# Designing a nanobody against dTMP kinase

The target is dTMP kinase from Acetobacteraceae.

Target sequence: MTKGLFVTLEGSEGVGKSTQLRLLQSALASLGHDVLTTREPGGSPGAEDLRQLLLFGKNPLSLRSEILTHFAARADHLDNMITPALARGQIVVCDRFTDSTMAYQGYGRAEGDPDVLDLIARLQNQLGQDPDVTFLLEAPRNVARLRLAARGAPVDRYEQSDE

Starting nanobody, numbered sequentially along the chain: QVQLVESGGGLVQAGASLRLSCAASGSIDDDNIVGIGWYRQAPGKQRELVAAIVVILGITNYADSVKGRFTISRDRAKNMVYLQMNSLKPEDTAVYYCNFLFLLDSGPENSWGQGTQVTVSS

Backbone model:
Amino acid sequence: MTKGLFVTLEGSEGVGKSTQLRLLQSALASLGHDVLTTREPGGSPGAEDLRQLLLFGKNPLSLRSEILTHFAARADHLDNMITPALARGQIVVCDRFTDSTMAYQGYGRAEGDPDVLDLIARLQNQLGQDPDVTFLLEAPRNVARLRLAARGAPVDRYEQSDE
Amino acid sequence: QVQLVESGGGLVQAGASLRLSCAASGSIDDDNIVGIGWYRQAPGKQRELVAAIVVILGITNYADSVKGRFTISRDRAKNMVYLQMNSLKPEDTAVYYCNFLFLLDSGPENSWGQGTQVTVSS
């Protein structure tokens, strides 16, 4: 049984990310791979409901609540979409994952508070599914280029290209 | 501009082995390579993927018809790509093409060689 491959796409929000995702999917398909694309927060129906709360909810969430809600959505997305696809041997390319939570909530909102970084890390450990490959988008605003990151290696978020 | 030249084809008996080579030259930026592959086209048929190295993911892919018999490999230092073909069958008869798939700022771009003929007689 061929095991699938879990690929994540990280980097700044901007032009070209969804285009690069489609180009990557097409390139991998031409090499004979069945590719499922998705994104976070969202993907599965339950995660899409939580996405609406996170992005468009009327009231602010506490930082801890925001992190936990991201991980609730992530768990539903893994359980109902990503893990089954990987079991079928598909390559899953997911736009954002826990590295985004670490960047935005950990280093952003929490300003690198070690207790918050530790919370995010422990939540990720409970999920039990890490990316096999992470691409970092480094591009001028109108052009995007994928850059490979080593599987499992910490990525210094301050080294990422930001437009 | 990447230029690809295949070699190593020929006429062989069923059960024999051949090793195809693909010499790559020109401006090659490994950071842009998505995949490197061998395709084949028999007369009157569509070109089909035989084997690929998915460089950005570090995995390989083989057509079912060649699994266990063919092996793709790359010598990065020499800019060479190989296809080792063992236990050849008459249905392996085709023109074999080397391919590099790049993902450039302008989008995906394939580079193809001119092909090398492999003929397997029964």

All structures and changes in binding here are computed, with designs judged by a predicted score for the interface and nothing measured at the bench.

## CDR3 and its neighbouring loops

Round 1: What does Ser106→Asp do in the nanobody's CDR3?

Result: The variant is far inferior by the score to the starting design, our initial reference. Ser106 has no consistent contact with the target, yet with Asp the complex cannot be placed reliably. The added charge may disturb the loop, but the contacts offer no explanation.

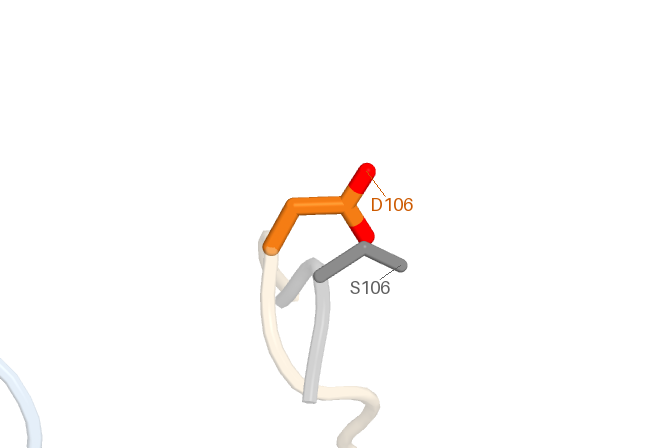
Ser106→Asp, with no target residue near enough to draw; close-ups show old side chains in gray, new ones in orange and target residues in blue. Throughout, dashed lines are the polar contacts of just the one model drawn; a bond that most other predictions lack is treated as absent in the text.

Round 2: How does the binder fare with Asn32→Asp in CDR1 and Asn61→Leu in CDR2?

Result: It is expected to bind much more weakly. Binder Asn32 makes no regular contact, whereas Asn61 hydrogen-bonds to the backbone of target Leu31 and rests against target His33. No dependable pose emerges for the variant. Leucine's side chain cannot form that bond, a plausible cause, though this round cannot separate the two changes.

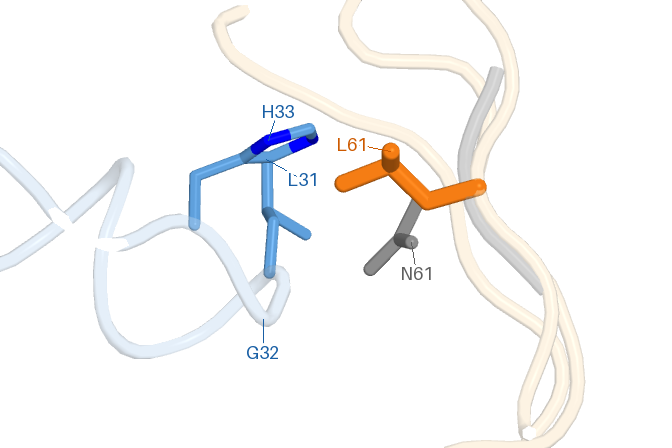
Asn61→Leu, overlaid on the earlier pose beside target Leu31, Gly32 and His33.

Round 3: What comes of Leu103→Ile in CDR3?

Result: By the score, this design is greatly inferior. Leu103 lies against Leu23 on a target helix, and with Ile the binding pose becomes uncertain. The two side chains are equally large, but isoleucine branches right next to the backbone, which may spoil the fit.

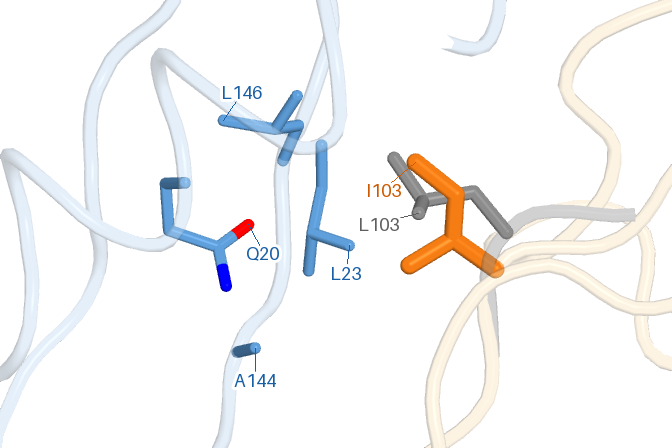
Leu103→Ile with target Gln20, Leu23, Ala144 and Leu146.

Round 4: What happens with Leu104→Tyr and Pro108→Ile, both in CDR3?

Result: The pair is superior by the score, and this design becomes the reference. Pro108 meets only target Leu23, while Ile108 stretches along the helix over Leu23, Ser26 and Ala27. Tyr104 grazes target Leu23, where Leu104 had no lasting contact. Binder Ala52 also reaches target Leu31, and binder Asp105 gains a hydrogen bond to target Gln20. Broader coverage of the helix probably helps, though neither change is tested alone.

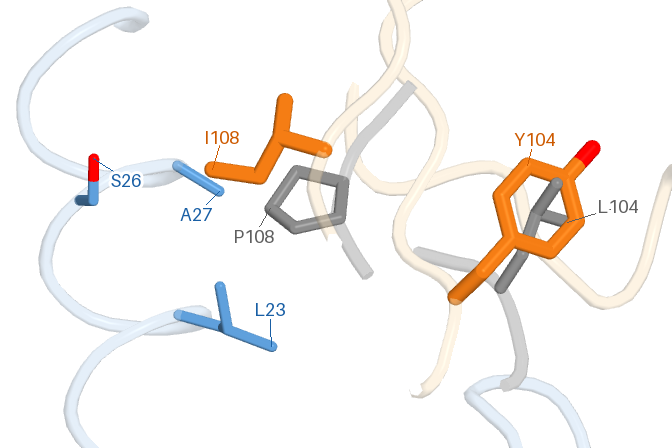
Pro108→Ile and Leu104→Tyr alongside target Leu23, Ser26 and Ala27.

## CDR2 and the surface around target His33

Round 5: What is the effect of Asn61→Asp?

Result: A much weaker binder is expected. In the reference, Asn61 hydrogen-bonds to the backbone of target Leu31 and Gly32. Asp61 still touches target His33 but makes neither bond, and the binder's new Ala52 and Asp105 contacts go too. Asparagine can donate hydrogen bonds to backbone carbonyls and charged aspartate cannot, so this spot seems to need a donor.

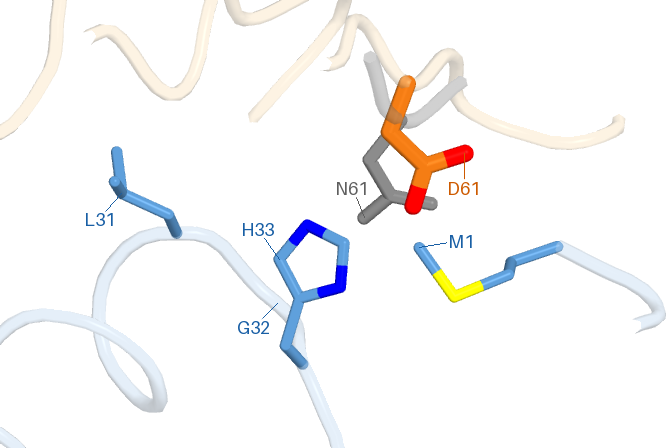
Asn61→Asp near target Met1, Leu31, Gly32 and His33.

Round 6: How does Ile59→Phe play out in CDR2?

Result: The score puts it far below the reference. Ile59 only brushes target Leu5, His33 and Ile91. Phe59 presses more fully against Leu5 and His33, but binder Ala52 loses target Leu31. The bulky ring may shift CDR2, gaining contact locally at the expense of the overall fit.

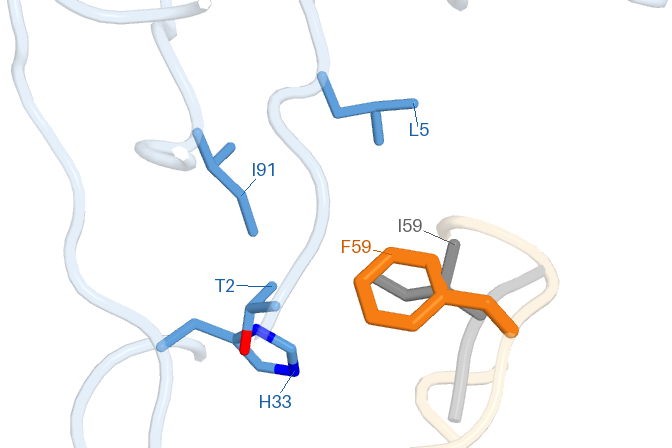
Ile59→Phe among target Thr2, Leu5, His33 and Ile91.

Round 7: What about Ile59→Gln together with Leu103→Ile?

Result: This combination is much inferior by the score. Gln59 skims the same target residues as Ile59. Leu103 now lies against target Leu23 and Leu24, but Ile103 keeps only Leu23. CDR2 gains some contacts, while binder Leu57 leaves target Val133 and the Asp105 bond disappears. Ile103 alone was costly in round 3, so glutamine's own effect is unclear.

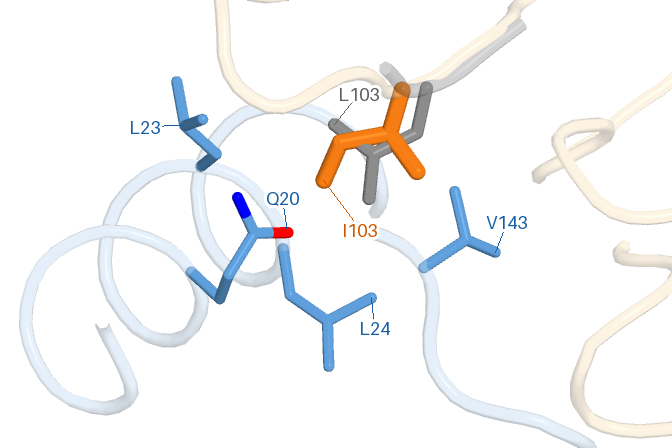
Leu103→Ile with target Gln20, Leu23, Leu24 and Val143.

Round 8: Where do Ile33→Tyr in CDR1 and Ile56→Pro in CDR2 take the design?

Result: They give what is expected to be a far weaker binder. Neither residue at binder position 33 holds a target contact. Ile56 sits against Phe135 on a target strand, whereas Pro56 meets Val133. Despite a few gains elsewhere, binder Leu57 loses target Leu28 and Phe135, and Asn61 loses its bond to target Leu31. Proline may reshape CDR2, though the tyrosine could share responsibility.

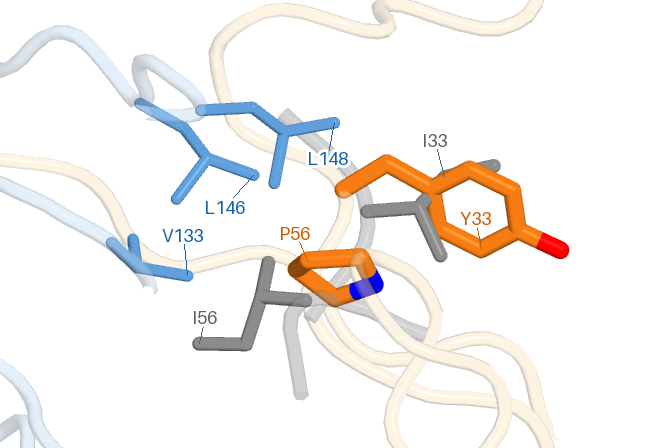
Ile56→Pro and Ile33→Tyr, with the old binder overlaid on the new pose near target Val133, Leu146 and Leu148.

Round 9: What does Ile59→Leu do?

Result: The two designs are about level by the score, and the reference keeps Ile59. Leu59 trades three glancing contacts for a firmer one with target His33, so these similarly sized side chains seem interchangeable here. The bond from binder Asp105 to target Gln20 is lost, suggesting that it is not decisive.

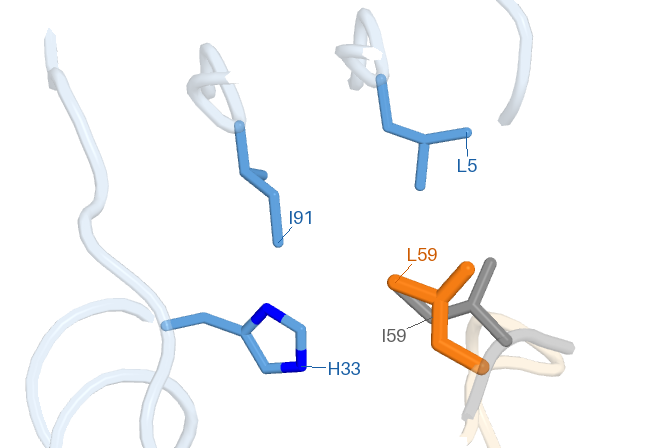
Ile59→Leu next to target Leu5, His33 and Ile91.

## The target helix and adjoining strands

Round 10: How does the binder respond to Ile108→Val?

Result: It is expected to become a considerably weaker binder, by a large margin. Ile108 covers target Leu23, Ser26 and Ala27, but Val108, one carbon shorter, only just reaches Leu23 and Ala27. Binder Ala52 also loses target Leu31. This isolated change suggests that isoleucine's reach matters and contributed to the gain in round 4.

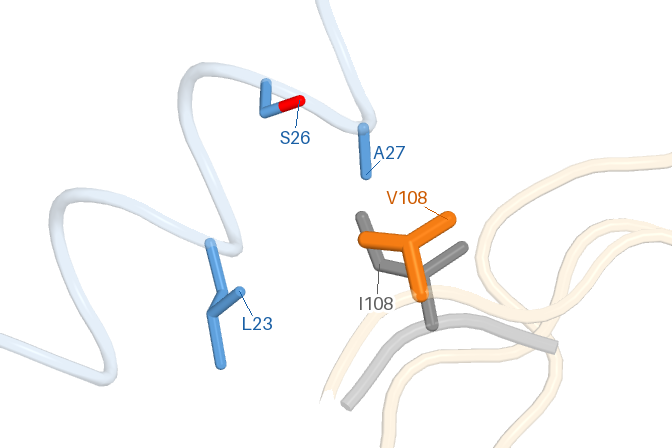
Ile108→Val facing target Leu23, Ser26 and Ala27.

Round 11: What follows from Gly35→Arg in CDR1 and Leu57→Ile in CDR2?

Result: The design is far inferior by the score. Gly35 lightly touches target Leu31, and Leu57 nestles among target Leu5, Leu28, Val133 and Phe135. The variant has no trustworthy pose. A long, charged arginine may not fit where glycine sat, or isoleucine may be the wrong shape for that hydrophobic cluster.

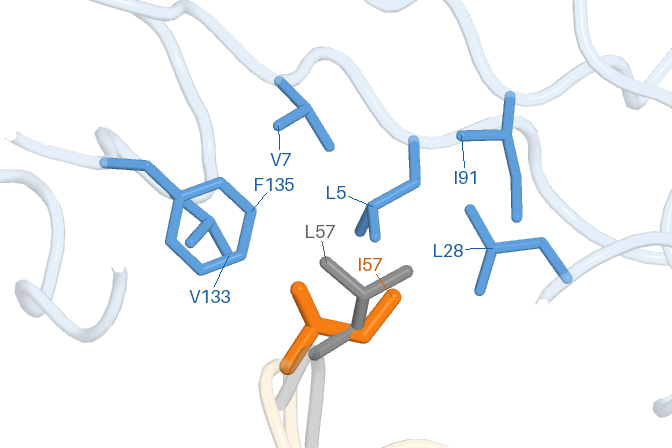
Leu57→Ile, overlaid on the earlier pose among target Leu5, Val7, Leu28, Ile91, Val133 and Phe135.

Round 12: How do Asp31→Glu in CDR1 and Leu101→Pro in CDR3 compare with the reference?

Result: A weaker binder is expected. Binder position 31 has no stable target contact with either acid. Leu101 spans target Ala27 and Leu31, while Pro101 retains only Leu31. Reduced coverage of the helix is a plausible cause, though the two changes are not separated.

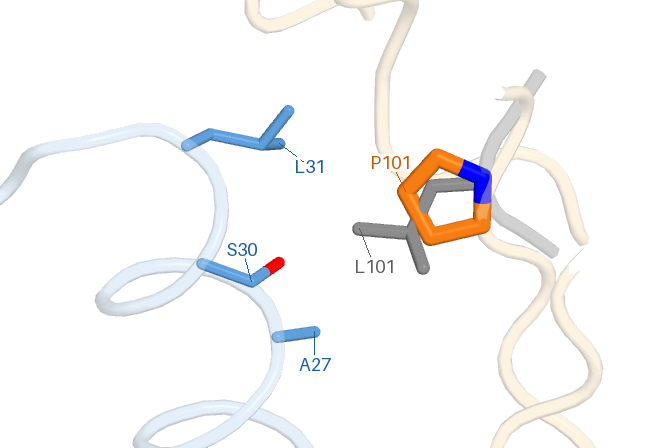
Leu101→Pro beside target Ala27, Ser30 and Leu31.

## The helix and the loop that follows it

Round 13: What does Asn61→Leu do on its own?

Result: By the score it is inferior, and by a wide margin. Asn61 bonds to the backbone of target Leu31 and Gly32 and touches His33, but with Leu no convincing complex is found. Leucine, like charged aspartate, lacks a side-chain donor, which supports the inference from round 5. This change alone could account for round 2.

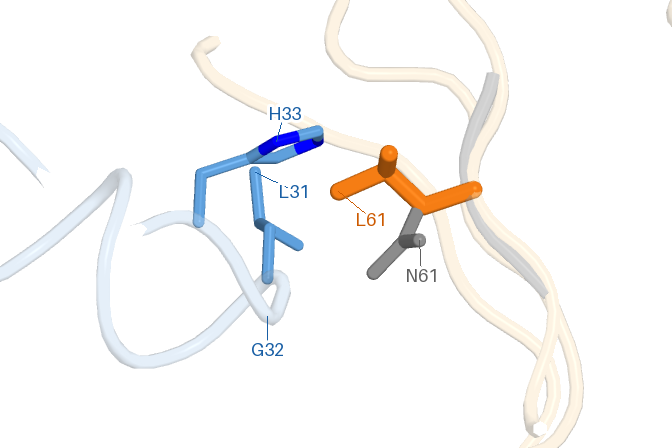
Asn61→Leu, superimposed on the earlier pose at target Leu31, Gly32 and His33.

Round 14: What do Ile59→Thr in CDR2 and Gly107→Arg in CDR3 bring?

Result: The variant is expected to be a stronger binder and takes over as the reference. Thr59 replaces isoleucine's faint contacts with a hydrogen bond to target His33, while Arg107 just grazes target Leu23, as glycine did.

CDR2 also resettles. Binder Val54 gains target His33, Ile56 gains target Leu28, and Leu57 exchanges target Val133 and Phe135 for Ile91, while Asn61 stops resting against His33. The compact hydroxyl side chain may make a bond that the longer Gln59 did not, but Arg107 could also contribute.

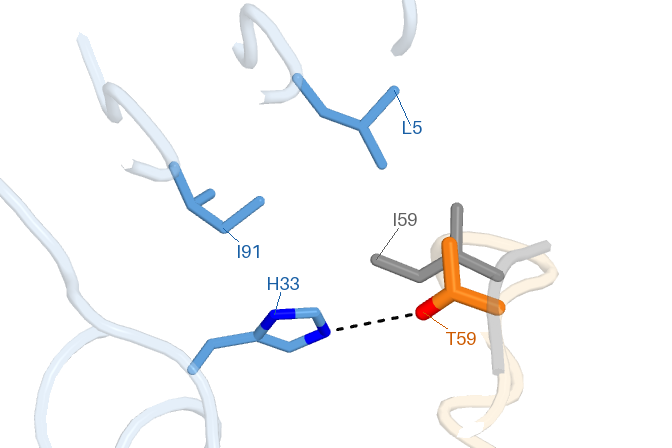
Ile59→Thr with target Leu5, His33 and Ile91.

Round 15: What is the outcome of Val34→Leu in CDR1 with Ala52→His in CDR2?

Result: This design is greatly inferior by the score. Val34 skirts target Ala27, Leu28 and Leu31, and Ala52 sits against that same Leu31. With both enlarged, the pose is no longer reliable. Crowding against the helix is a reasonable guess, and either change could cause it.

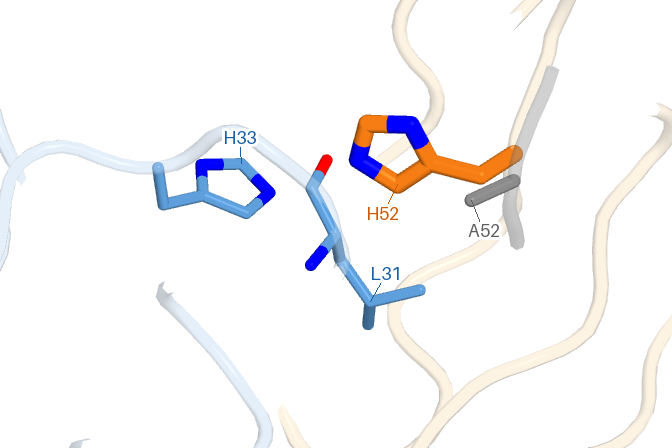
Ala52→His near target Leu31 and His33.

Round 16: How does Leu103→Val fare?

Result: Binding is expected to be far weaker. Leu103 engages target Leu23 and Leu24, whereas Val103 makes only marginal contact with Leu23 and Ala27. Binder Asn61 gains a bond to the backbone of target Gly32, but Thr59 loses its bond to target His33 and Leu57 leaves target Ile91. Valine and isoleucine both branch near the backbone and both miss Leu24, suggesting that leucine's shape is what suits this site.

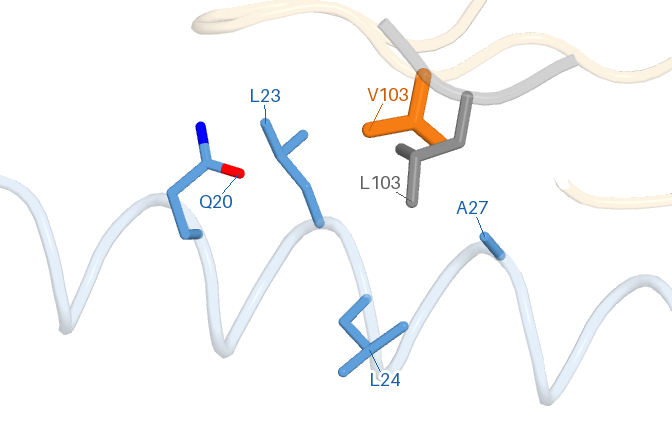
Leu103→Val opposite target Gln20, Leu23, Leu24 and Ala27.

Round 17: What does Ile33→Leu do in the binder's CDR1?

Result: It is superior by the score and is carried forward in the new reference. Neither side chain has a persistent target contact, though binder Thr59 now also rests against target His33, and Asn61 against target Gly32. Any benefit is presumably indirect, and the contacts do not show how it arises.

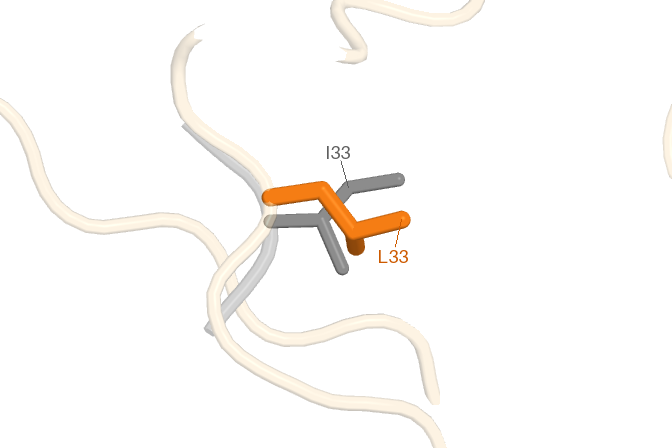
Ile33→Leu, with no target residue close enough to appear.

Round 18: What happens when Ile56→Pro is paired with Ile108→His?

Result: The expectation is a much weaker binder, so the reference stands. Ile56 contacts target Leu28, Phe135 and Leu146, and Ile108 covers target Leu23, Ser26 and Ala27. Replacing both leaves no credible pose. Proline constrains the backbone and histidine brings polarity to a largely nonpolar patch, so either could be responsible.

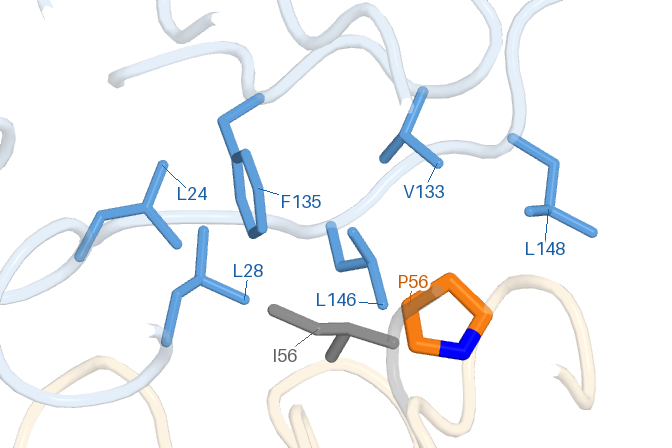
Ile56→Pro amid target Leu24, Leu28, Val133, Phe135, Leu146 and Leu148.

## The whole interface

The best design is the one from round 17, carrying Ile33→Leu, Ile59→Thr, Leu104→Tyr, Gly107→Arg and Pro108→Ile. It is far superior to the start by the score, and its interface is predicted with confidence.

Its sequence: QVQLVESGGGLVQAGASLRLSCAASGSIDDDNLVGIGWYRQAPGKQRELVAAIVVILGTTNYADSVKGRFTISRDRAKNMVYLQMNSLKPEDTAVYYCNFLFLYDSRIENSWGQGTQVTVSS

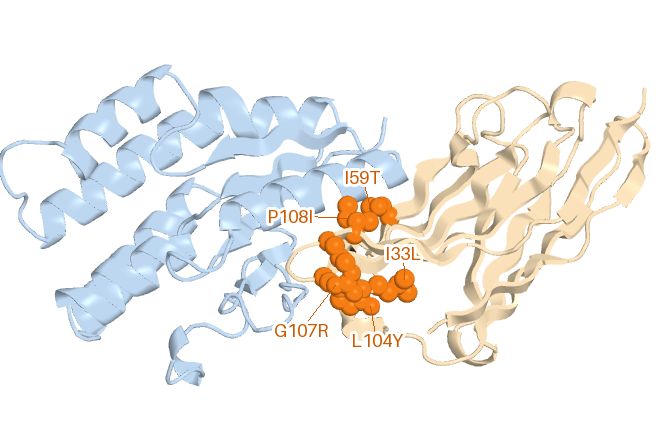
The final complex, with the target in pale blue, the binder in pale orange and side chains that differ from the start as orange spheres.

## What this target wants

The predictions favor hydrophobic side chains of the right shape along the target helix. Binder Leu103 covers target Leu23 and Leu24, Ile108 covers Leu23, Ser26 and Ala27, and Leu101 bridges Ala27 and Leu31. Binder Leu49, Ala52 and Val54 also gather around target Leu31. Beside the helix, binder Ile56 and Leu57 share a hydrophobic patch formed by target Leu5, Leu28, Ile91, Val133, Phe135 and Leu146.

Where the helix ends, the predictions favor compact polar residues. Binder Asn61 bonds to the backbone of target Leu31 and to His33, and Thr59 also bonds to His33, although its benefit is seen only alongside Arg107. Binder Tyr39 bonds to the backbone of target Ser30, and backbone bonds link binder Tyr104 and Asp105 to target Gln20.

In the binder, the predictions argue against Ile or Val at 103, Val at 108, Asp or Leu at 61, and Phe at 59. Proline at 56 or 101 and larger residues at 34, 35 or 52 also look unpromising, though these appear only in paired changes. Positions without a steady contact deserve care too, since Asp106 is strongly disfavored while Leu33 is favored.